Editing a nanobody against a Streptomyces ArsR/SmtB regulator

The target was a metalloregulator ArsR/SmtB family transcription factor from Streptomyces, possibly just one domain of it.

Target sequence: MATFFRALADPTRLKLLEFILGGERTTAECVTHAQISQPRVSVHLSCLTDCGYVTARRDGRRLLYSVGDPRVADLVLLARALAADNATLTCCPRIDPASPQGDDSR

Starting nanobody, numbered sequentially along the chain: QVQLQESGGGLVQAGGSLRLSCAVSGSISSFITVDWYRQAPGKQRELVASLWKNGRTDYADSVKGRFTITRDNAKNTVYLQMNSLKPEDTAVYYCHAARFESEDSDELEDYWGQGTQVTVSS

Structure prediction before any mutation:
């Protein structure tokens, strides 16, 4: 369970998941949305796919990414609602998003 | 140069089983999918089974529950176990693999084997 939630701890990866919740997206659309390089987007999409948050289907010569399990949408919507209700709270400093502990892992 | 080589086709009676193999030159892990297609005489080529890099499998409805796609990464080989074969499974079976053209492209490259004949007699 912890690894499953760690997949969403990256701000870019969460941003991409939320984008895909709004509809099927190509890699190029994800690149435009995230404003990072395509190789970096591809790594994030692979992580989301491997953890089961998104799924891909082939459409001609491209892949389309979507959220296949509706429980993923429910999870994200619930987390968003909870975060909004608690937006004035200060989270534990050791979980500081400005600390790039995940980024030093490659 | 990527090469795909199918084997294991042949003649089998209805209700029988066959296992197709597809040997892939180079690393099978470089592909997003490795798949089996089939083409019966007078019909369009159709997807039979897909095996995704992360282990996900997809099957055509007509073969679901009867066919199983697997891989052996150490041998760079993909298998199609075909059970409970029917005359309508008679076709040329093609191994197929897909990957991105480059890390900066979202366009897929397709690689095809030459095909292996499967004939199911009633």
């Amino acid at each position: 369970m912890a690894t499953f939630f760690r997949a969403l701890a990256d701000p870019t990866r969460l941003k991409l998941l939320e984008f895909i919740l709004g509809g099927e997206r190509t890699t190029a659309e994800c690149v435009t949305h995230a404003q990072i390089s395509q190789p970096r987007v591809s790594v994030h999409l692979s992580c989301l796919t491997d953890c089961g948050y998104v799924t891909a289907r082939r459409d001609g010569r491209r892949l389309l990414y979507s959220v296949g399990d509706p429980r993923v949408a429910d999870l994200v919507l619930l987390a968003r609602a909870l975060a909004a209700d608690n937006a004035t709270l200060t989270c534990c400093p050791r979980i500081d998003p400005a600390s790039p502990q995940g980024d030093d892992s490659r | 140069q990527v090469q795909l080589q199918e084997s294991g086709g042949g003649l089998v009676q209805a209700g029988g089983s066959l296992r197709l193999s597809c040997a892939v030159s180079g690393s099978i892990s470089s592909f997003i999918t490795v798949d089996w297609y089939r083409q019966a005489p007078g019909k369009q080529r159709e997807l039979v089974a897909s095996l995704w890099k992360n282990g996900r499998t997809d099957y055509a409805d007509s073969v679901k529950g009867r066919f199983t796609i697997t891989r052996d990464n150490a041998k760079n080989t993909v298998y199609l176990q075909m059970n409970s074969l029917k005359p309508e499974d008679t076709a040329v079976y093609y191994c197929h693999a897909a990957r991105f053209e480059s890390e900066d492209s979202d366009e897929l490259e397709d690689y095809w084997g030459q095909g292996t004949q499967v004939t199911v007699s009633s």

All structures and binding effects here were predicted rather than measured, so they may be mistaken.

1. With H96E/D110S, both in CDR3, predicted binding was stronger. The nanobody's His96 had only grazed Arg58 on a target strand, whereas Glu96 formed a salt bridge to it. Ser110 gave up the salt bridge that Asp110 had made to the same arginine. Meanwhile, in CDR1, Asp35 gained a salt bridge to Arg58, and Thr33 hydrogen-bonded to it and lay against it. Surrounding the positive side chain with acidic and polar partners probably suited it better. This candidate became the working design.

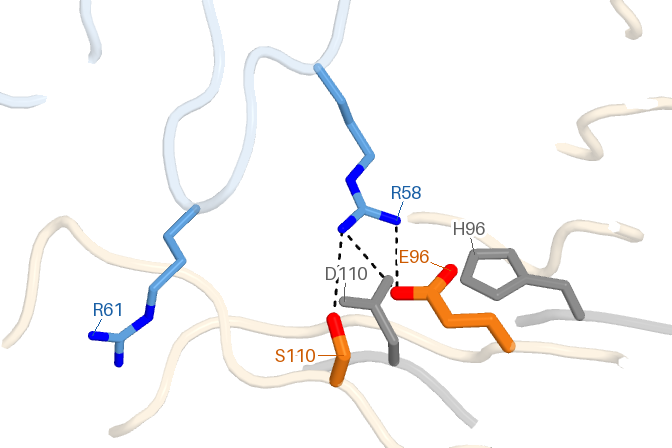
H96E and D110S near target Arg58 and Arg61, with old side chains in gray, new ones in orange and target residues in blue. These views use one predicted model apiece and draw its polar contacts as dashes; the discussion ignores those that don't recur across predictions.

2. Predicted affinity increased with S102D/L108I/S110P, all in CDR3. Asp102 kept the serine's backbone hydrogen bond to target Gln38. Like the leucine before it, Ile108 rested against target Arg58, Arg61 and Leu63 and hydrogen-bonded to Arg61 through its backbone. Pro110 added packing against Arg61, whose salt-bridge partners changed from the nanobody's Glu101 and Glu107 to Glu109. Proline may have steadied the loop, and extra negative charge may have suited this arginine-rich site. All three edits were carried forward.

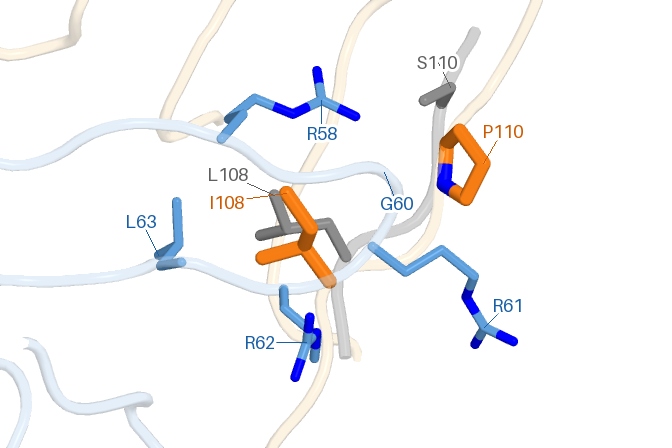
L108I and S110P beside target Arg58, Arg61, Arg62 and Leu63.

3. R56V/D106G was predicted to impair binding severely. In CDR2, Arg56 had donated a hydrogen bond to the backbone of target Ala56, which valine's side chain cannot do. In CDR3, Gly106 only brushed the target where Asp106 had sat against its Ala28. The nanobody's Asn54 and Ser105 also lost hydrogen bonds to target Asp50 and Gln38. Either the missing CDR2 bond or a more flexible CDR3 could have been responsible, and neither edit was kept.

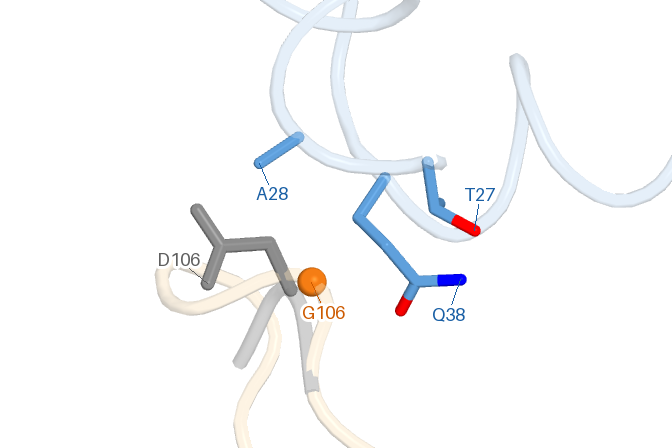
D106G near target Thr27, Ala28 and Gln38.

4. Predicted binding was much weaker with the CDR2 pair W52M/R56Y. The nanobody's Trp52 had spread its broad ring across target Ala56, Arg57, Arg58 and Leu63, while Arg56 bonded to the target backbone. The candidate could not be placed reliably, so its contacts were unknown. Flexible methionine plausibly made a poor substitute for that flat surface, although the loss of Arg56 may also have mattered.

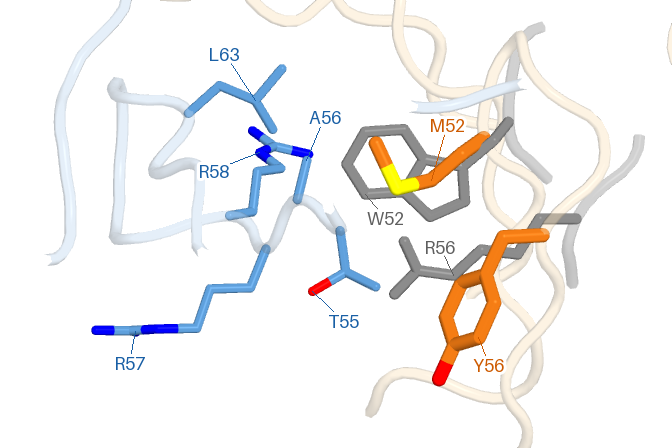
W52M and R56Y beside target residues Thr55 through Arg58 and Leu63.

5. The CDR3 edits E96D/I108W lowered predicted affinity sharply, and no dependable complex emerged. Aspartate kept the charge of Glu96 but offered less reach toward target Arg58. Tryptophan put a far bulkier group where Ile108 had nestled among target Arg58, Arg61 and Leu63. Crowding, a stretched salt bridge or both could have explained the result.

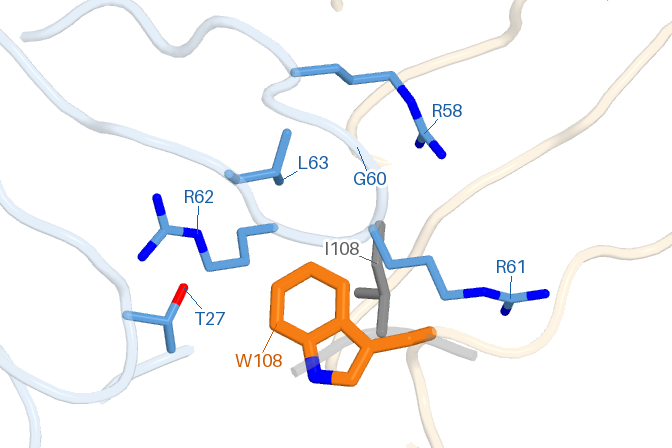
I108W among target Arg58, Arg61, Arg62 and Leu63.

6. D35P/W52L/I108K, spanning all three CDRs, was predicted to be very harmful. The model did not settle on a binding arrangement, but every replaced residue had touched target Arg58. Proline removed the charge of Asp35, leucine removed the aromatic face of Trp52, and lysine at position 108 brought positive charge to a spot flanked by target arginines. Their separate costs could not be untangled.

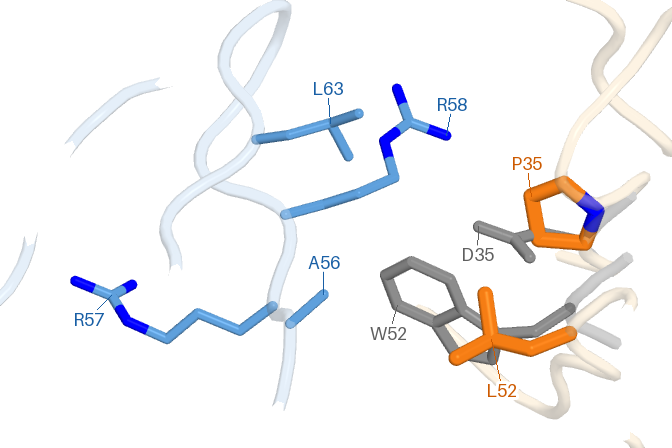
W52L and D35P near target Ala56, Arg57, Arg58 and Leu63, with the candidate overlaid on the working design's pose.

7. E103D/I108L left predicted binding essentially unchanged. In CDR3, the shorter Asp103 still lay against Pro39 in a target helix, and Leu108 reproduced isoleucine's packing and backbone hydrogen bonds. Both positions seemed to tolerate a close chemical relative. The working design stayed as it was.

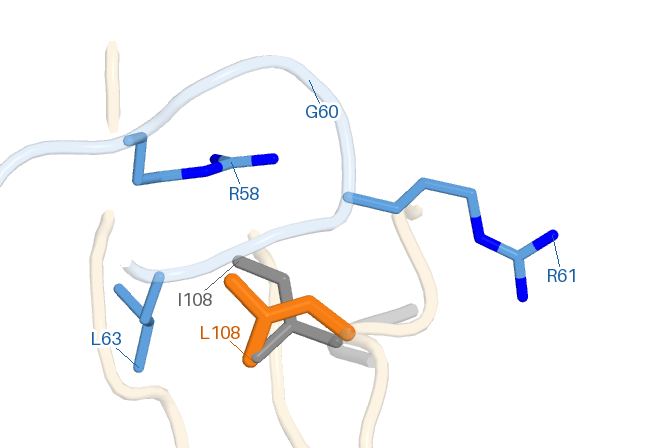
I108L beside target Arg58, Gly60, Arg61 and Leu63.

8. Predicted affinity was lower with D102S/I108L, which restored two starting residues in CDR3. Ser102 kept the backbone bond to target Gln38, and Leu108 again matched isoleucine's contacts. Around target Arg61, however, the salt bridge moved from the nanobody's Glu109 back to Glu101 and Glu107, and Glu107 stopped lying against Arg61 and Arg62. Since leucine had appeared harmless in candidate 7, losing Asp102 was the likelier cause, perhaps through its charge or its influence on loop shape.

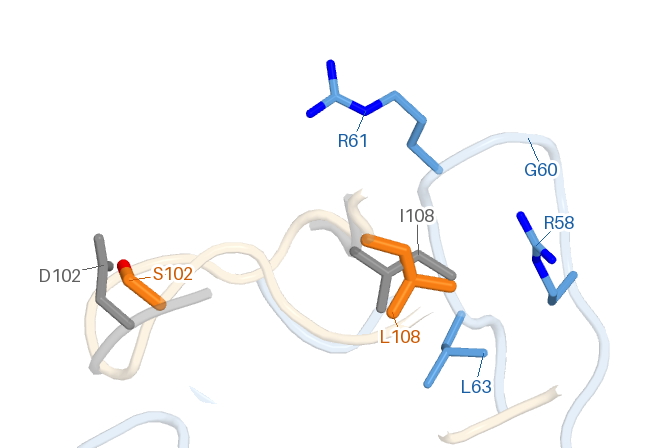
I108L and D102S, with target Arg58, Gly60, Arg61 and Leu63.

9. Taken together, E96H/D106T/I108L made little difference to predicted affinity. His96 forfeited the salt bridge to target Arg58, and the nanobody's Thr33 and Trp52 no longer pressed against that arginine, though its Tyr37 gained a hydrogen bond there. Thr106 touched target Val31 and Gln38 as well as Ala28, while Leu108 preserved the existing contacts. A loss at one patch may have cancelled a gain at the other. The candidate was not adopted.

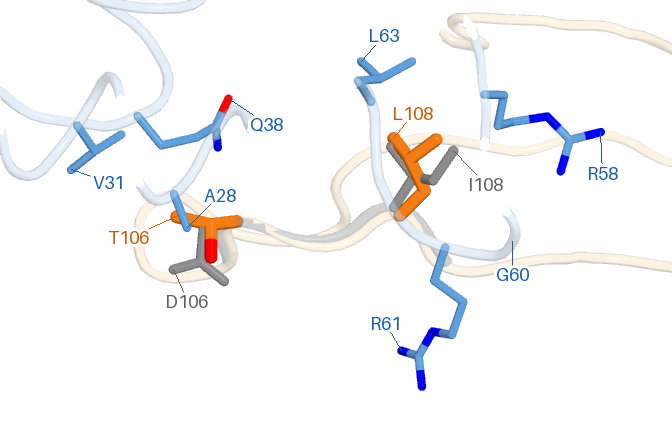
I108L and D106T, with target Ala28, Val31, Gln38, Arg58, Arg61 and Leu63.

10. With F100T/E103D/D106Y in CDR3, predicted binding was far weaker. The nanobody shifted on the target. Phe100 had lain across target Thr27, Gln38 and Leu63, but the small Thr100 merely grazed Val43, and Asp103 left Pro39. Tyr106 found new target partners in Arg13, Ser46, Cys47 and Asp50, while the backbone bonds from the nanobody's Asp102 and Ser105 to Gln38 disappeared. The new contacts apparently did not compensate for dislodging the loop.

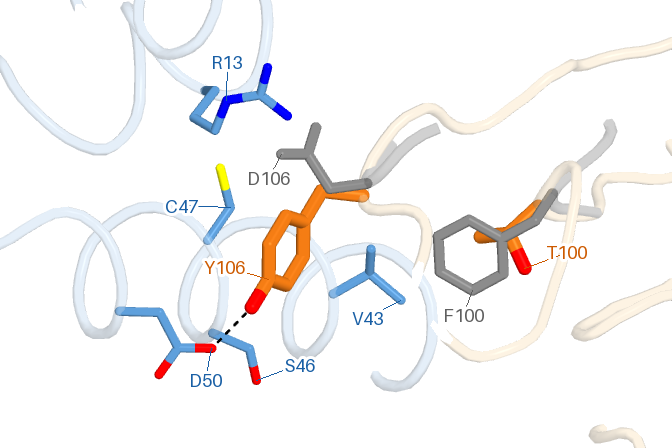
D106Y and F100T near target Arg13, Val43, Ser46, Cys47 and Asp50, with the working design overlaid on the new pose.

11. A large decrease in predicted affinity followed E107R/I108L/P110L. In CDR3, Glu107 had rested against target Arg61 and Arg62, and its replacement put a positive charge close to Arg61. Leu108 and Leu110 retained their predecessors' contacts, but the nanobody lost the Glu109 salt bridge to Arg61 and the Asp102 bond to target Gln38. Charge repulsion was a likely contributor, though removing proline could also have loosened the loop.

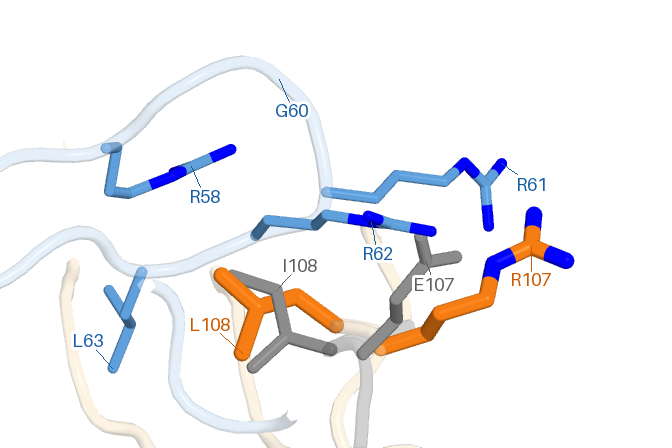
I108L and E107R beside target Arg58, Arg61, Arg62 and Leu63.

12. F100Y/P110Y was predicted to impair binding greatly, and the candidate's position on the target was uncertain. One CDR3 edit added a hydroxyl to the ring that had contacted target Thr27, Gln38 and Leu63. The other replaced the compact proline beside target Arg61 with a large aromatic residue. The second was the more drastic chemical change, but this pair alone could not establish which cost more.

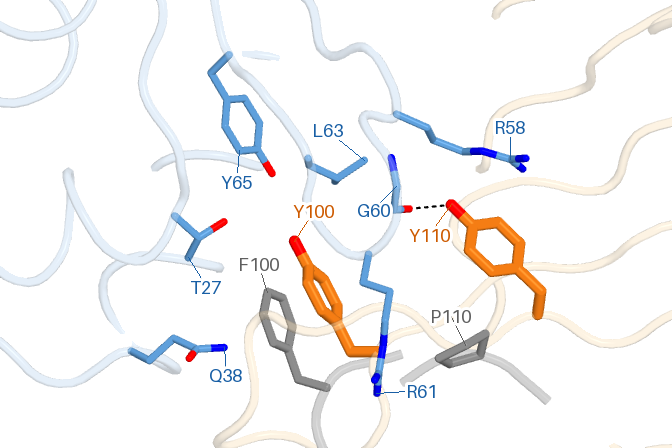
F100Y and P110Y near target Thr27, Gln38, Arg58, Arg61, Leu63 and Tyr65.

13. Predicted affinity was much lower with E103D/I108F. Phe108 kept the backbone bonds to target Arg61 but lay against Arg62 instead of Leu63. The nanobody's Phe100 came away from target Thr27 and Gln38, and the backbone bond to Gln38 passed from Asp102 to Asp103, which still touched Pro39. This candidate differed from candidate 7 only in having phenylalanine rather than leucine at position 108. That pointed to the aromatic ring, which probably fitted poorly and disturbed the rest of CDR3.

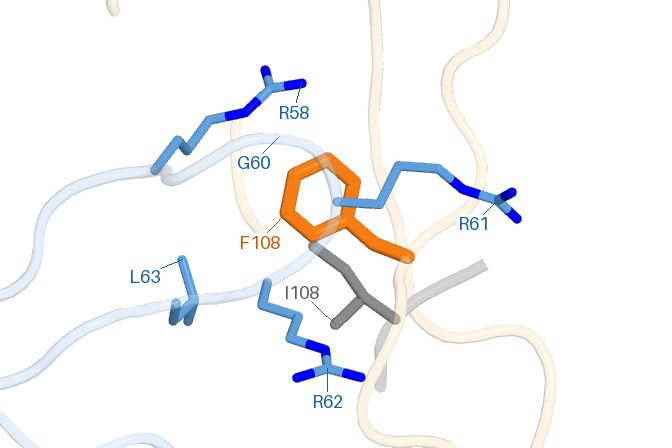
I108F among target Arg58, Arg61, Arg62 and Leu63.

14. The CDR3 pair D106T/I108L was predicted to improve binding. Asp106 had contacted only Ala28 on the target, whereas Thr106 also reached Val31 and Gln38. Its methyl group and lack of charge plausibly suited this partly nonpolar helical patch. Leu108 changed no contacts, making threonine the likelier source of the gain. Candidate 9 had been identical except for His96, so the comparison also supported glutamate at that position. This became the working design.

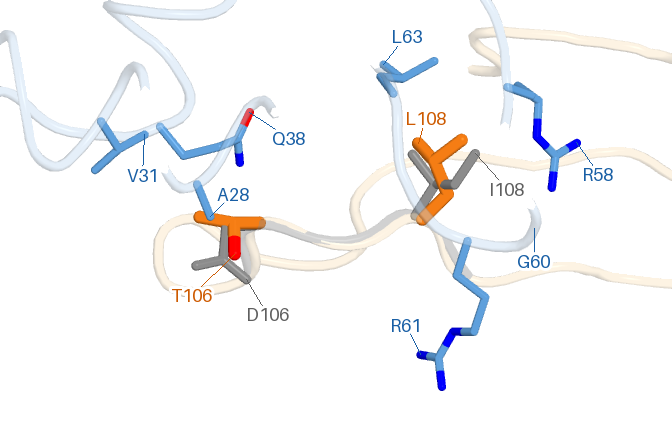
I108L and D106T beside target Ala28, Val31, Gln38, Arg58, Arg61 and Leu63.

15. Predicted binding was weaker with F100Y/D102S/T106D in CDR3. Tyr100 stayed against target Gln38 and Leu63 and hydrogen-bonded to Thr27, while Ser102 kept its backbone bond to Gln38. Asp106 gave up threonine's contacts with Val31 and Gln38. Reversing the edits at 102 and 106 could have accounted for the decline, leaving tyrosine's own effect unclear. Its fit here did suggest that Tyr110 had been the greater problem in candidate 12.

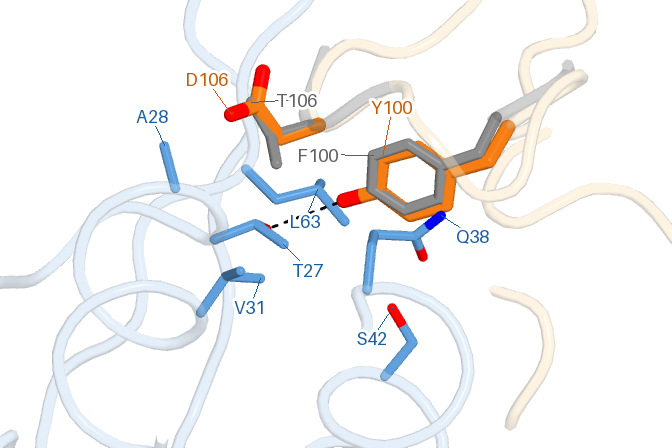
F100Y and T106D near target Thr27, Ala28, Val31, Gln38, Ser42 and Leu63.

16. F100T/E107V reduced predicted affinity steeply, leaving no trustworthy model of the complex. CDR3 lost both the ring that had spanned target Thr27, Gln38 and Leu63 and the acidic side chain beside target Arg61 and Arg62. As in candidate 10, threonine may have been too small at position 100, though it was again accompanied by another change.

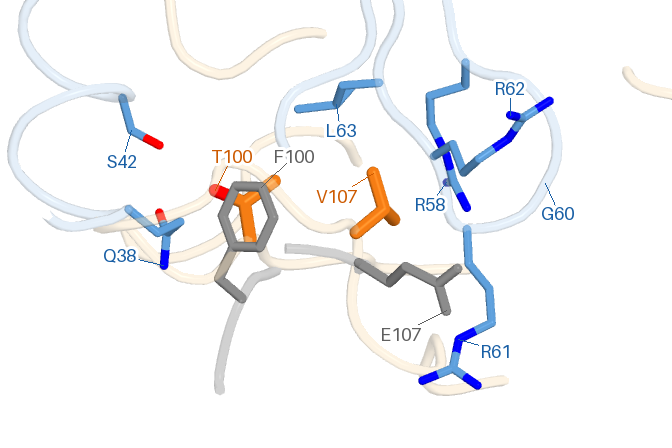
E107V and F100T near target Gln38, Ser42, Arg61, Arg62 and Leu63, with the candidate overlaid on the working design's pose.

17. F100K/E107W was predicted to be highly harmful. In CDR3, Lys100 traded phenylalanine's packing for a hydrogen bond to target Ser42. Trp107 still lay against target Arg61 and Arg62 but offered them no negative charge, and the nanobody's Asp102 lost its bond to target Gln38. Both edits made the loop less negative, which probably suited the site poorly. The working design was retained.

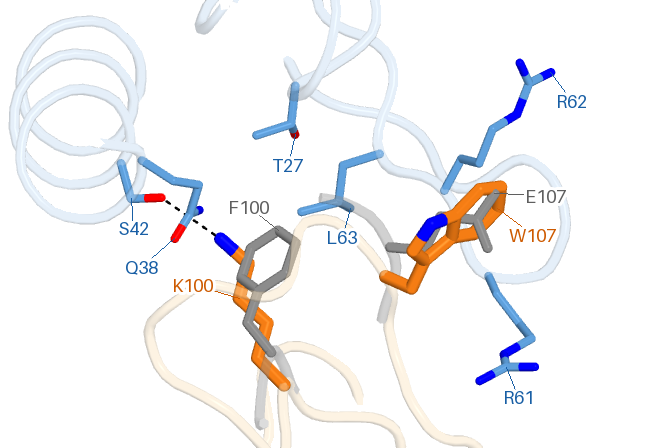
F100K and E107W near target Thr27, Gln38, Ser42, Arg61, Arg62 and Leu63.

Candidate 14 was the best design overall, with a confidently modelled interface and much stronger predicted binding than the starting nanobody. Its net edits were H96E/S102D/D106T/D110P.

Final sequence: QVQLQESGGGLVQAGGSLRLSCAVSGSISSFITVDWYRQAPGKQRELVASLWKNGRTDYADSVKGRFTITRDNAKNTVYLQMNSLKPEDTAVYYCEAARFEDEDSTELEPYWGQGTQVTVSS

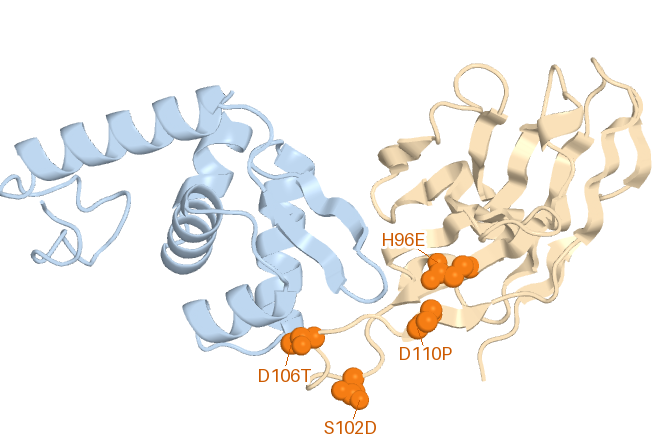
The final complex, with the target in pale blue, the nanobody in pale orange and side chains that differed from the start as orange spheres.

For this target, the predictions favored an acidic binder surface facing Arg58, Arg61 and Arg62. The nanobody's Asp35 and Glu96 paired with Arg58, supported by Thr33, while Glu109 paired with Arg61 and Glu107 lay against Arg61 and Arg62. Asp102 also appeared useful, although its direct bond to the target came from its backbone.

The favored packing came from aromatic rings at nanobody positions 52 and 100, both touching target Leu63, with leucine or isoleucine at 108, threonine at 106 and proline at 110. In CDR2, Asn54 and Arg56 supplied hydrogen bonds to target Asp50, Thr55 and Ala56. Because edits always came in groups, most of these preferences remained inferences. The predictions argued against aromatic bulk at 108, positive charge near the target's arginines, losing the rings at 52 or 100, and changes that pulled CDR3 away from target Gln38.